Designing a minibinder for the rhodanese domain of tRNA sulfurtransferase

The binder covers a mostly helical surface on the rhodanese domain of tRNA sulfurtransferase from Aeromonas hydrophila subsp. hydrophila, where nonpolar side chains lie between charged ones. The starting design has 83 residues and four helices. Every structure and outcome below, however believable, is computed rather than measured.

Target sequence: SGDNEVILDIRSMDEHNEKPLLVEGREVMHIPFFKLTTAFGDLPKEKTYLLYCDRGVMSKLQALYLKEKGFANVKVYRP

Starting binder sequence: SRRRRERRERRIAREIARRALRIAEKSSKKDRAKLKRELSDLFMEMMQYISEFYPKYEPPIPKLLPKISVETLVEFFKEIAND

Predicted structure:
């Protein structure tokens, strides 16, 4: 279930610094959306990344784009 | 308040998404490039209302849109409309 799933906060650096995303019992990473398209392919393939942003708009777009590019290990985190 | 602002933003996002889907339904197969431009414009309009990222991080968003297929952008609007 959650052992191979990592929450990936794609909010801006300012948003991350002002209010870091903390989810009890879950691994959370931060990569702002403007870096994600070049950085995602370097992440461990065996893990699934659940993209997070406050409104869910950019996370949905980014997840769909990454799936279009052939990455299957991406989903959206909507708490 | 924050909750009232978020409800308004979500309502506006759904409205824009429905417009995008109506445009896509009426689009001919010969007009894929025109459809892509129209949907990209609507995405940018949506971002202006939501204000989460657009004013601060404009360059990355414009660079992403040319890379996304029109089919993926339609799927995106379907997800927003059903949210």
């Amino acid at each position: 279930s959650g052992d191979n799933e990592v929450i990936l906060d794609i909010r801006s650096m300012d948003e991350h610094n002002e209010k870091p995303l903390l989810v009890e019992g879950r691994e959370v990473m931060h990569i702002p959306f403007f870096k994600l398209t070049t950085a995602f392919g370097d992440l461990p393939k065996e893990k699934t990344y659940l993209l997070y942003c406050d409104r869910g708009v950019m996370s949905k777009l980014q997840a769909l784009y990454l799936k279009e590019k052939g990455f299957a290990n991406v989903k959206v985190y909507r708490p | 308040s924050r909750r009232r602002r978020e409800r308004r933003e979500r309502r506006i996002a759904r409205e824009i998404a429905r417009r995008a889907l109506r445009i896509a339904e009426k689009s001919s197969k010969k007009d894929r490039a025109k459809l892509k431009r129209e949907l990209s414009d609507l995405f940018m309009e949506m971002m202006q209302y939501i204000s989460e990222f657009y004013p601060k991080y404009e360059p990355p968003i414009p660079k992403l849109l040319p890379k996304i297929s029109v089919e993926t952008l339609v799927e995106f609007f379907k997800e927003i409309a059903n949210d």

All mutations are in the binder. Each mutant is made from, and compared with, the best design so far, called the baseline.

1. Q: What do L64K and D83N do? Binder Leu64, in helix 3, rests on target Leu61 and Tyr65, while the terminal Asp83 forms a salt bridge with target Lys60.
A: The mutant comes out far behind in the prediction, with no reliable placement on the target. A charge pressed against nonpolar side chains may be costly, as may the loss of the salt bridge.

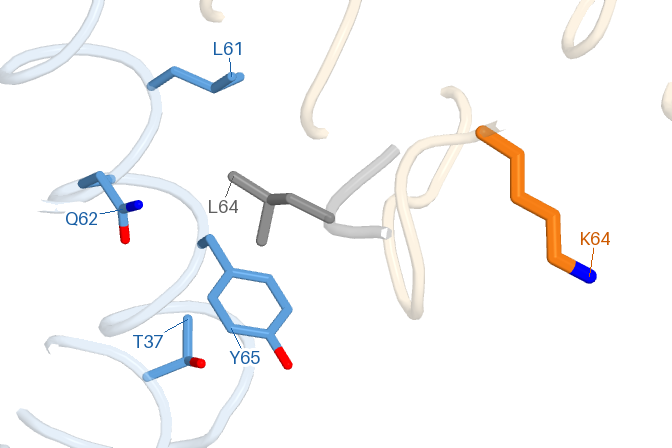
L64K is overlaid on the baseline pose, with the old side chain gray, the new one orange, and target Thr37, Leu61, Gln62 and Tyr65 blue. Throughout, dashed lines are the polar contacts of just the one model drawn; only those that persist from model to model count as bonds in the text.

2. Q: How do P60H and L64F fare? In helix 3, binder Pro60 touches target Phe34, and Leu64 meets target Leu61 and Tyr65.
A: This pair comes out ahead in the prediction and becomes the baseline. His60 touches both Phe33 and Phe34 of the target. Phe64 keeps the leucine's partners and adds target Phe33, Met58 and Gln62. The rings probably cover this largely nonpolar patch more fully, though neither can be credited alone.

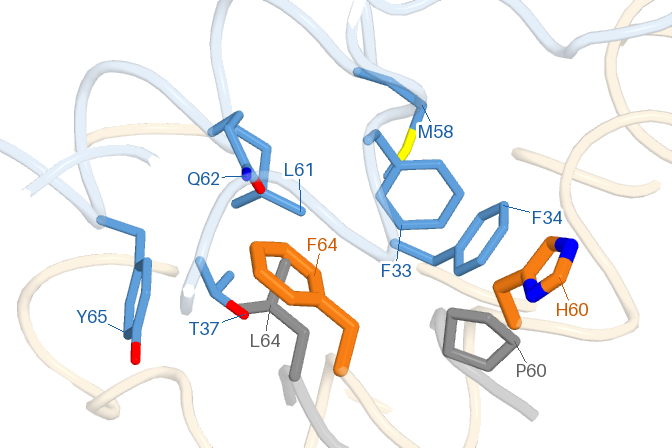
L64F and P60H are shown with target Phe33, Phe34, Met58, Leu61, Gln62 and Tyr65.

3. Q: What follows from K67R and E75F? Binder Lys67, in helix 3, lies against target Tyr65, and Glu75, in helix 4, against target Leu64.
A: The prediction puts the mutant behind. Both contacts survive, and Arg67 adds a hydrogen bond to target Thr37, so the contacts do not explain the setback.

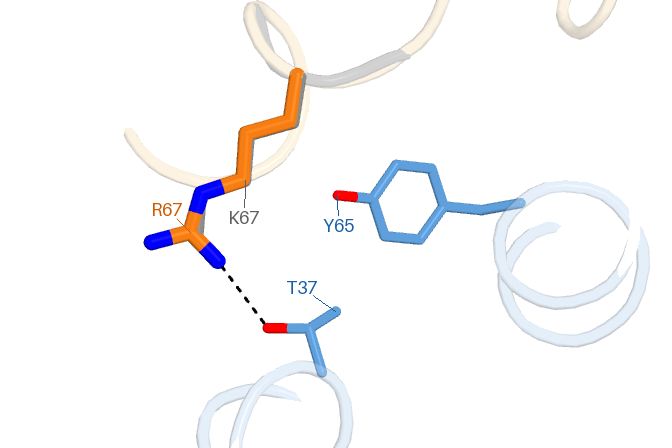
K67R appears beside target Thr37 and Tyr65.

4. Q: What about M47F, F64Y, T72A and D83K? Binder Met47, in helix 2, grazes target Val57 and Met58, and Phe64 covers the patch around target Leu61. Thr72, in helix 4, touches target Leu64 and hydrogen-bonds to Glu68, while Asp83 now pairs with target Arg78.
A: Together they come out far behind, and no dependable complex is predicted. Possible causes include a buried tyrosine hydroxyl, the missing threonine hydrogen bond and a lysine near target Arg78.

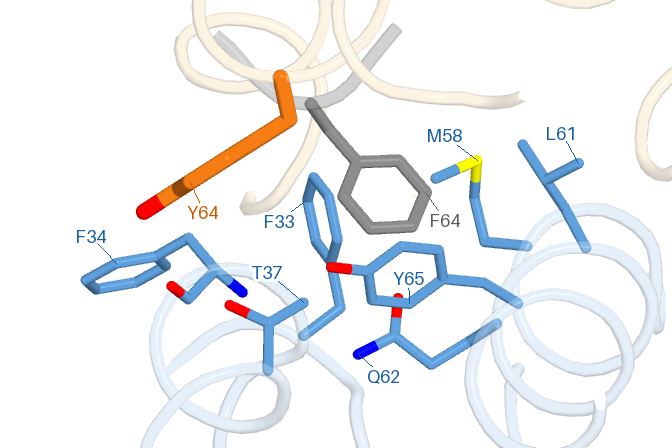
F64Y is overlaid on the baseline pose among target Phe33, Met58, Leu61, Gln62 and Tyr65.

5. Q: Where do I50R, K56R, I61K and F64L lead? Binder Ile50, in helix 2, contacts target Arg55 and Val57. In helix 3, Lys56 meets target Glu15, Ile61 brushes target Phe33, and Phe64 spans the patch from target Phe33 to Tyr65.
A: This mutant falls behind in the prediction. Arg50 keeps the same partners and Arg56 gains salt bridges to target Glu15 and Glu18, but Lys61 makes no lasting contact and Leu64 no longer reaches target Phe33 or Met58. Lost nonpolar contact may outweigh the new charge pairs.

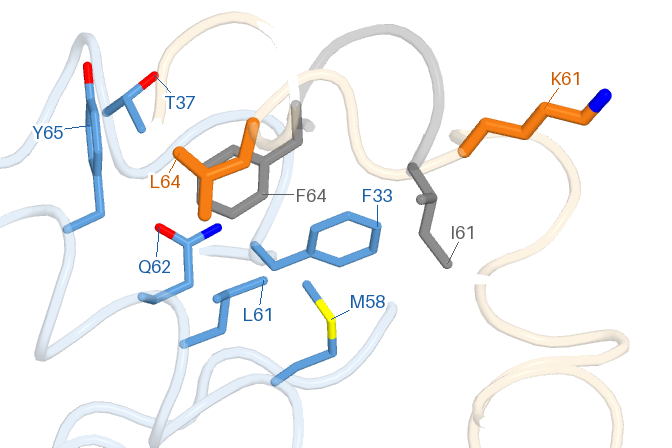
F64L and I61K are shown with target Phe33, Met58, Leu61, Gln62 and Tyr65.

6. Q: How do M47Q, I50V, F53Y and I68V compare? Binder Met47 grazes target Val57 and Met58, and Ile50 contacts target Arg55 and Val57. In the binder's loops, Phe53 rests on target Met58, and Ile68 on target Leu61 and Tyr65.
A: They come out ahead in the prediction, and all four join the baseline. Tyr53 lies along target Asp14, Glu15 and Glu18, hydrogen-bonding to the last. Gln47 and Val50 keep their predecessors' partners, while Val68 makes only light contact. Elsewhere, binder Phe43 gains target Val57, Glu79 gains a salt bridge to target Lys60, and Phe64 loses target Phe33. A hydroxyl suits the acidic patch, but the benefit could equally come from these wider adjustments.

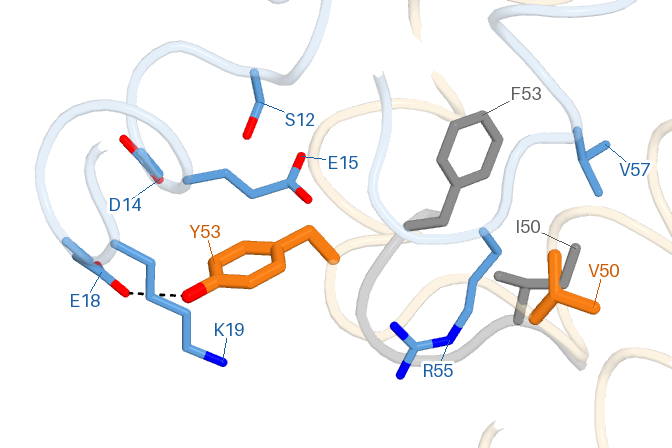
F53Y and I50V are shown near target Asp14, Glu15, Glu18, Arg55 and Val57, with the earlier binder overlaid on the mutant's pose.

7. Q: What happens with R2Q, E9F, E52D and S69D? In helix 1, binder Arg2 sits near the like-charged target Arg55, with which Glu9 forms a salt bridge. In the loops, Glu52 pairs with target Lys19, and Ser69 hydrogen-bonds to target Glu68.
A: The mutant lands far behind in the prediction, without a convincing bound arrangement. Repulsion between Asp69 and target Glu68 is one plausible cause, though it is not tested separately.

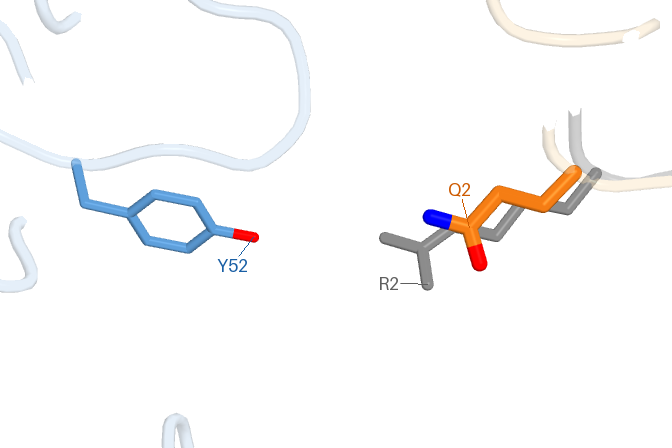
R2Q is overlaid on the baseline pose near target Tyr52.

8. Q: What is the effect of D31E and P66S? Neither binder Asp31, in a loop, nor Pro66, in helix 3, touches the target consistently.
A: The prediction is about level, and the baseline stays. The new side chains also remain off the target. Elsewhere, binder Phe64 gains target Met58 and Leu73 gains target Leu61, perhaps offsetting binder Tyr57's loss of target Glu15 and Phe33.

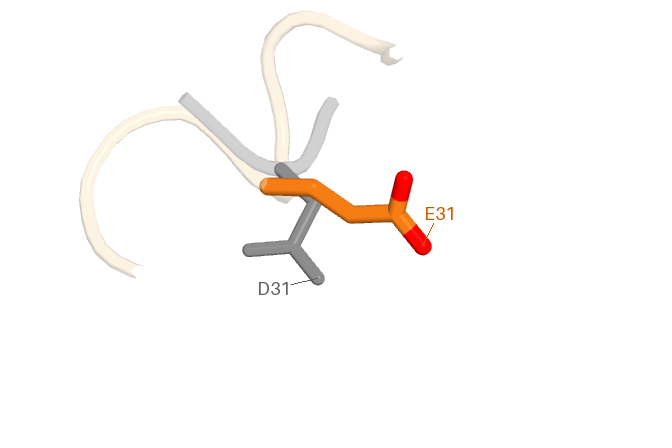
D31E is shown with no target residue close enough to draw.

9. Q: How does the design respond to R5K, F43L, E52K and F76W? Binder Arg5 is near target Arg55, and Glu52 pairs with target Lys19. Phe43, in helix 2, covers target Val57, Met58 and Leu61, while Phe76, in helix 4, covers target Val57, Lys60 and Leu61.
A: It comes out far behind, and the prediction cannot place it reliably. Shrinking one phenylalanine while enlarging the other may spoil their shared fit, and Lys52 would face a like charge.

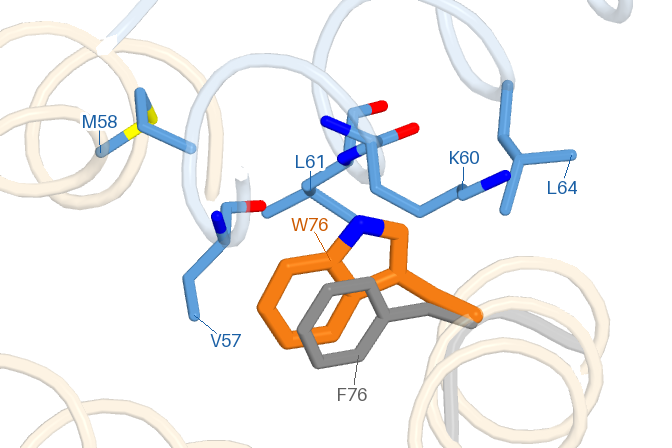
F76W is overlaid on the baseline pose beside target Val57, Met58, Lys60, Leu61 and Leu64.

10. Q: What comes of D41N and I80F? Binder Asp41, in helix 2, and Ile80, in helix 4, have no regular partner on the target.
A: The mutant roughly ties in the prediction and is not kept. Phe80 reaches target Val57 and Lys60, while binder Glu79 loses touch with target Leu64. The added ring may simply trade one contact for another.

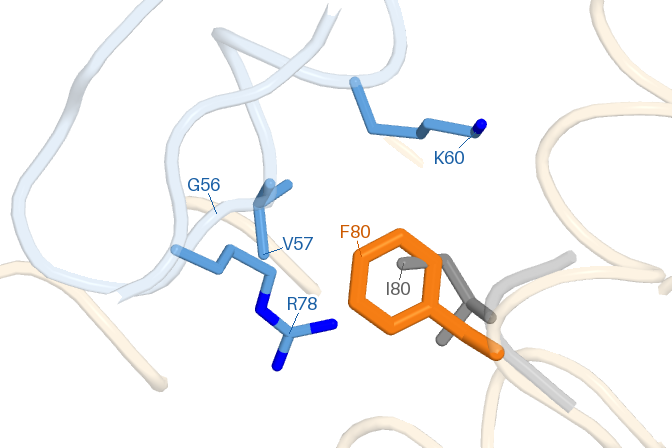
I80F appears with target Gly56, Val57, Lys60 and Arg78.

11. Q: What do E9W, Q47M, Y53K and V68W bring? Binder Glu9 pairs with target Arg55, and Tyr53 lies on the target's acidic patch. Gln47 skims target Val57 and Met58, and Val68 skims target Leu61 and Tyr65.
A: The prediction leaves this mutant far behind, with its position uncertain. Tryptophan may be too bulky in place of Val68, but any of the mutations could contribute.

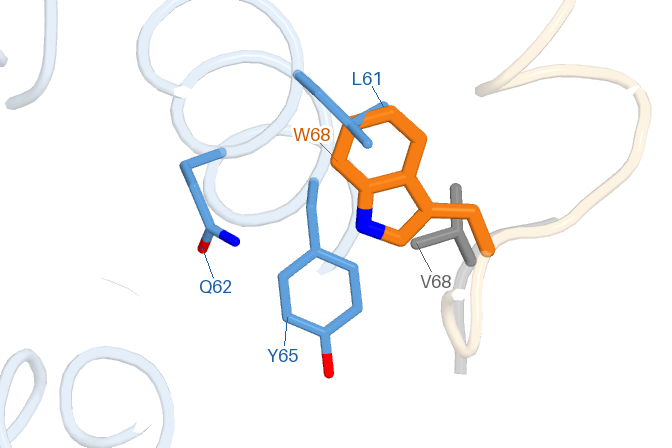
V68W is overlaid on the baseline pose next to target Leu61, Gln62 and Tyr65.

12. Q: How do R10K, Q47E, E52H and F76Y turn out? Binder Arg10 is near target Arg78, Gln47 skims target Val57 and Met58, Glu52 pairs with target Lys19, and Phe76 covers target Val57, Lys60 and Leu61.
A: They finish far behind in the prediction. Tyr76 adds target Leu64 and a hydrogen bond to the backbone of target Val57, a residue Glu47 also presses against. Lys10 has no stable partner, His52 only brushes target Asp54 and Arg55, and binder Glu6 and Val50 no longer rest against that arginine. Burying a carboxylate and a hydroxyl by a nonpolar patch may cost more than the hydrogen bond returns.

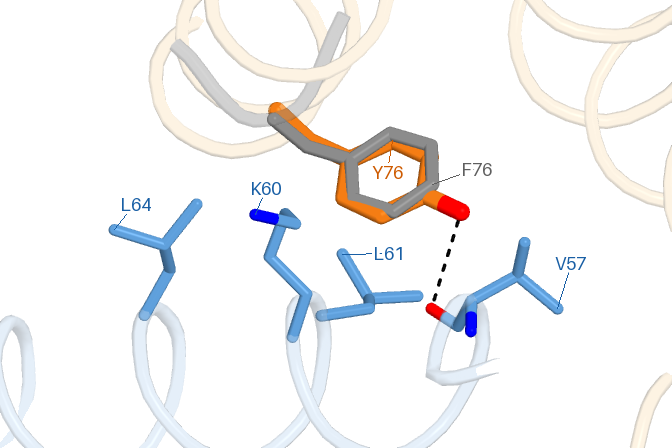
F76Y is shown with target Val57, Lys60, Leu61 and Leu64.

13. Q: What about V50I, E52P, Y53N and P59G? Binder Val50 contacts target Arg55 and Val57, Glu52 pairs with target Lys19, and Tyr53 lies on the acidic patch. Pro59, in helix 3, has no consistent contact.
A: The predicted outcome is about even, so the baseline stands. Ile50 and Pro52 lean on target Arg55, Asn53 hydrogen-bonds to target Glu15, and Gly59 stays clear, while binder Glu6 loses its salt bridge to target Arg55. This polar edge seems to accept alternative arrangements.

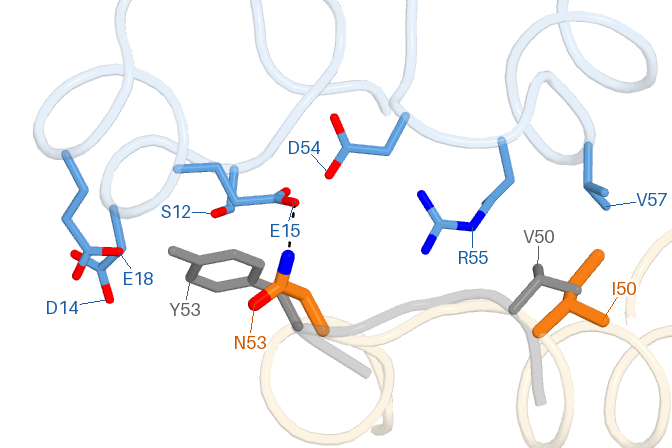
Y53N and V50I appear with target Asp14, Glu15, Glu18, Arg55 and Val57.

14. Q: What if V50I comes with Y53D? Binder Val50 contacts target Arg55 and Val57, and Tyr53 meets target Asp14, Glu15 and Glu18.
A: Neither ahead nor behind in the prediction, the mutant is set aside. Ile50 keeps both partners, while Asp53 leaves the acidic patch and grazes target Arg55. Binder Lys56 and Tyr57 lose polar bonds to that patch, but Gln47 settles against target Met58 and Phe64 regains target Phe33, which may compensate.

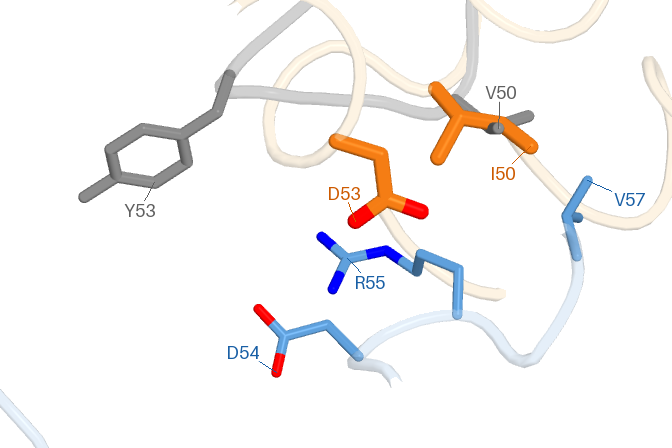
Y53D and V50I are shown near target Asp54, Arg55 and Val57, with the earlier binder overlaid on the mutant's pose.

15. Q: Where do F43S and K67A leave the design? Binder Phe43 covers target Val57, Met58 and Leu61, and Lys67 lies against target Tyr65.
A: It drops far behind in the prediction. The binder shifts, Ser43 makes no lasting contact, and Ala67 scarcely reaches target Tyr65. Binder Glu52 gains a hydrogen bond to the backbone of target Arg55, while Lys56 and Tyr57 lose bonds to the acidic patch. Removing the central ring is a likely cause, although the shortened lysine may share the blame.

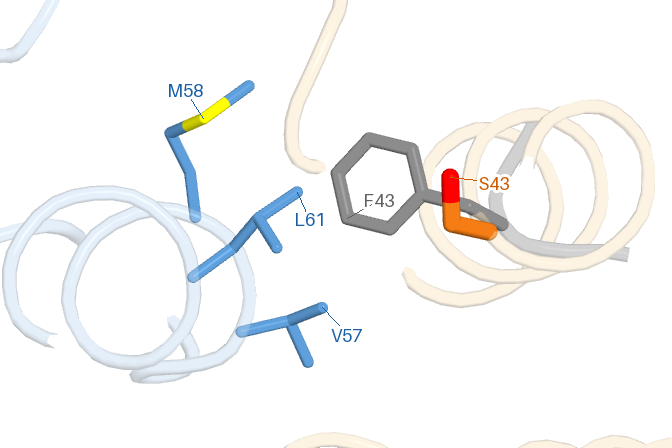
F43S is shown facing target Val57, Met58 and Leu61.

16. Q: How do T72I and F76I fare in helix 4? Binder Thr72 touches target Leu64 and hydrogen-bonds to target Glu68, while Phe76 covers target Val57, Lys60 and Leu61.
A: The pair comes out far behind, and the prediction yields no trustworthy complex. Isoleucine offers neither threonine's hydroxyl nor phenylalanine's broad face, suggesting that nonpolar character alone is not enough here.

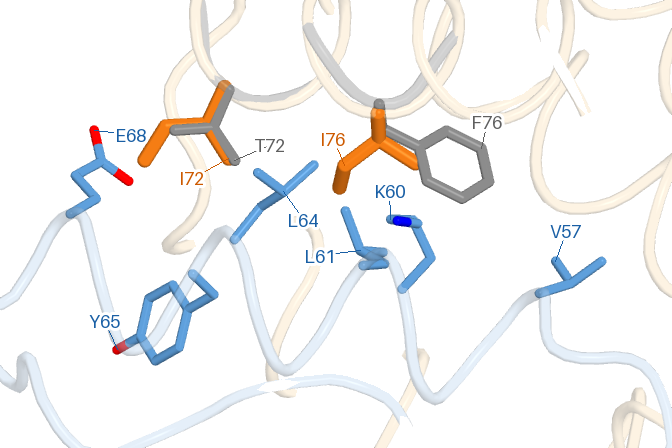
F76I and T72I are overlaid on the baseline pose with target Val57, Lys60, Leu61, Leu64 and Glu68.

17. Q: What results from Q47H, E52L, K56V and L65G? Binder Gln47 skims target Val57 and Met58, and Leu65 skims target Leu61. Glu52 and Lys56 form salt bridges with target Lys19 and Asp14, respectively.
A: This mutant trails far behind in the prediction and finds no clear seat on the target. Neither salt bridge can form, and glycine and valine, both poorer helix formers than the residues they replace, may unsettle helix 3.

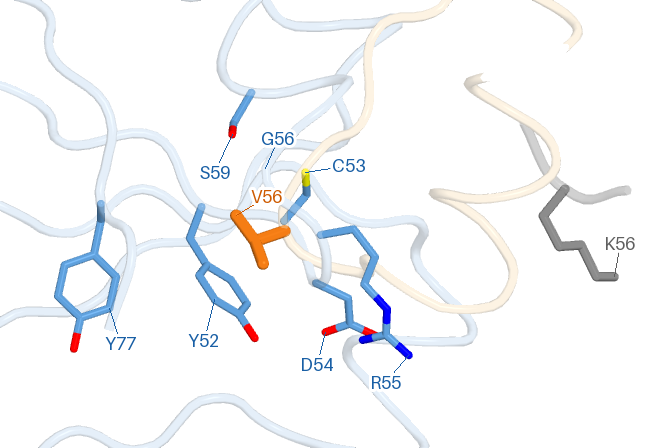
K56V is overlaid on the baseline pose, with target Tyr52, Cys53, Asp54, Arg55 and Tyr77 among the residues drawn.

18. Q: What do R2D and E9A do in helix 1? Binder Arg2 sits near target Arg55, and Glu9 forms a salt bridge with that same arginine.
A: The prediction shows little change, and the baseline is retained. Asp2 has no stable contact, and Ala9 just brushes target Arg55. That arginine gains a salt bridge with binder Glu52 and a hydrogen bond to the backbone of Val50, which may make up for the lost pairing.

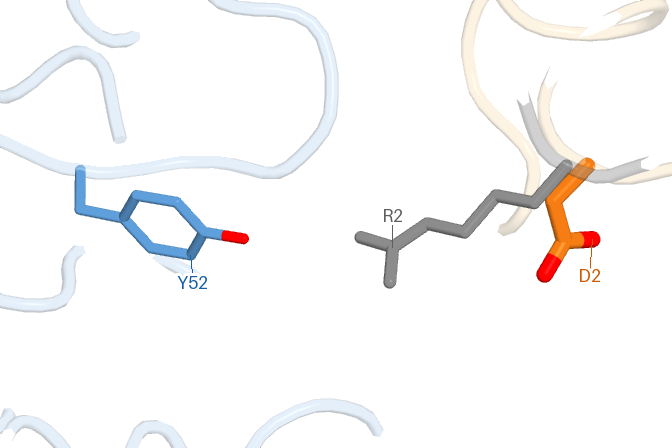
R2D is shown near target Tyr52.

The best design overall is mutant 6, which carries M47Q, I50V, F53Y and I68V on top of P60H and L64F. It comes out far ahead of the starting design in the prediction, and its interface is modelled with confidence.

Final binder sequence: SRRRRERRERRIAREIARRALRIAEKSSKKDRAKLKRELSDLFMEMQQYVSEYYPKYEPHIPKFLPKVSVETLVEFFKEIAND

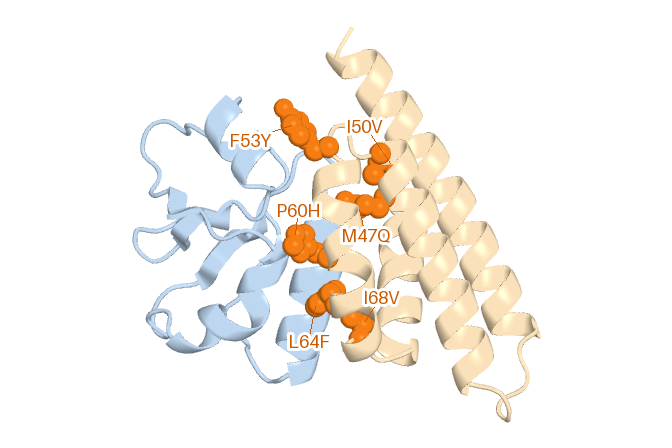
The whole final complex is shown with the target pale blue, the binder pale orange, and side chains that differ from the start as orange spheres.

The predictions favor a binder that covers the target's nonpolar center, Val57, Met58 and Leu61, with phenylalanines at binder positions 43, 64 and 76. Binder Phe64 extends that cover to target Tyr65, and His60 to target Phe33 and Phe34. Beside the center, they favor keeping the small hydroxyl side chains of binder Ser69 and Thr72, which hydrogen-bond to target Glu68. Because the mutations come in groups, these preferences are inferences.

Around the rim, the favored design matches charges: binder Glu6 and Glu9 with target Arg55, Lys56 with target Asp14, Glu79 with target Lys60, and Asp83 with target Arg78. Parts of this rim are adaptable, since binder Glu9, Glu52 and Tyr53 are each replaced in some mutant with little predicted change, and position 50 takes valine or isoleucine.

The predictions disfavor combinations that shrink, enlarge or add polarity to the three phenylalanines, remove the hydroxyls facing target Glu68, or put charge against the nonpolar center. Extra salt bridges or hydrogen bonds do not rescue the mutants that disturb this central fit.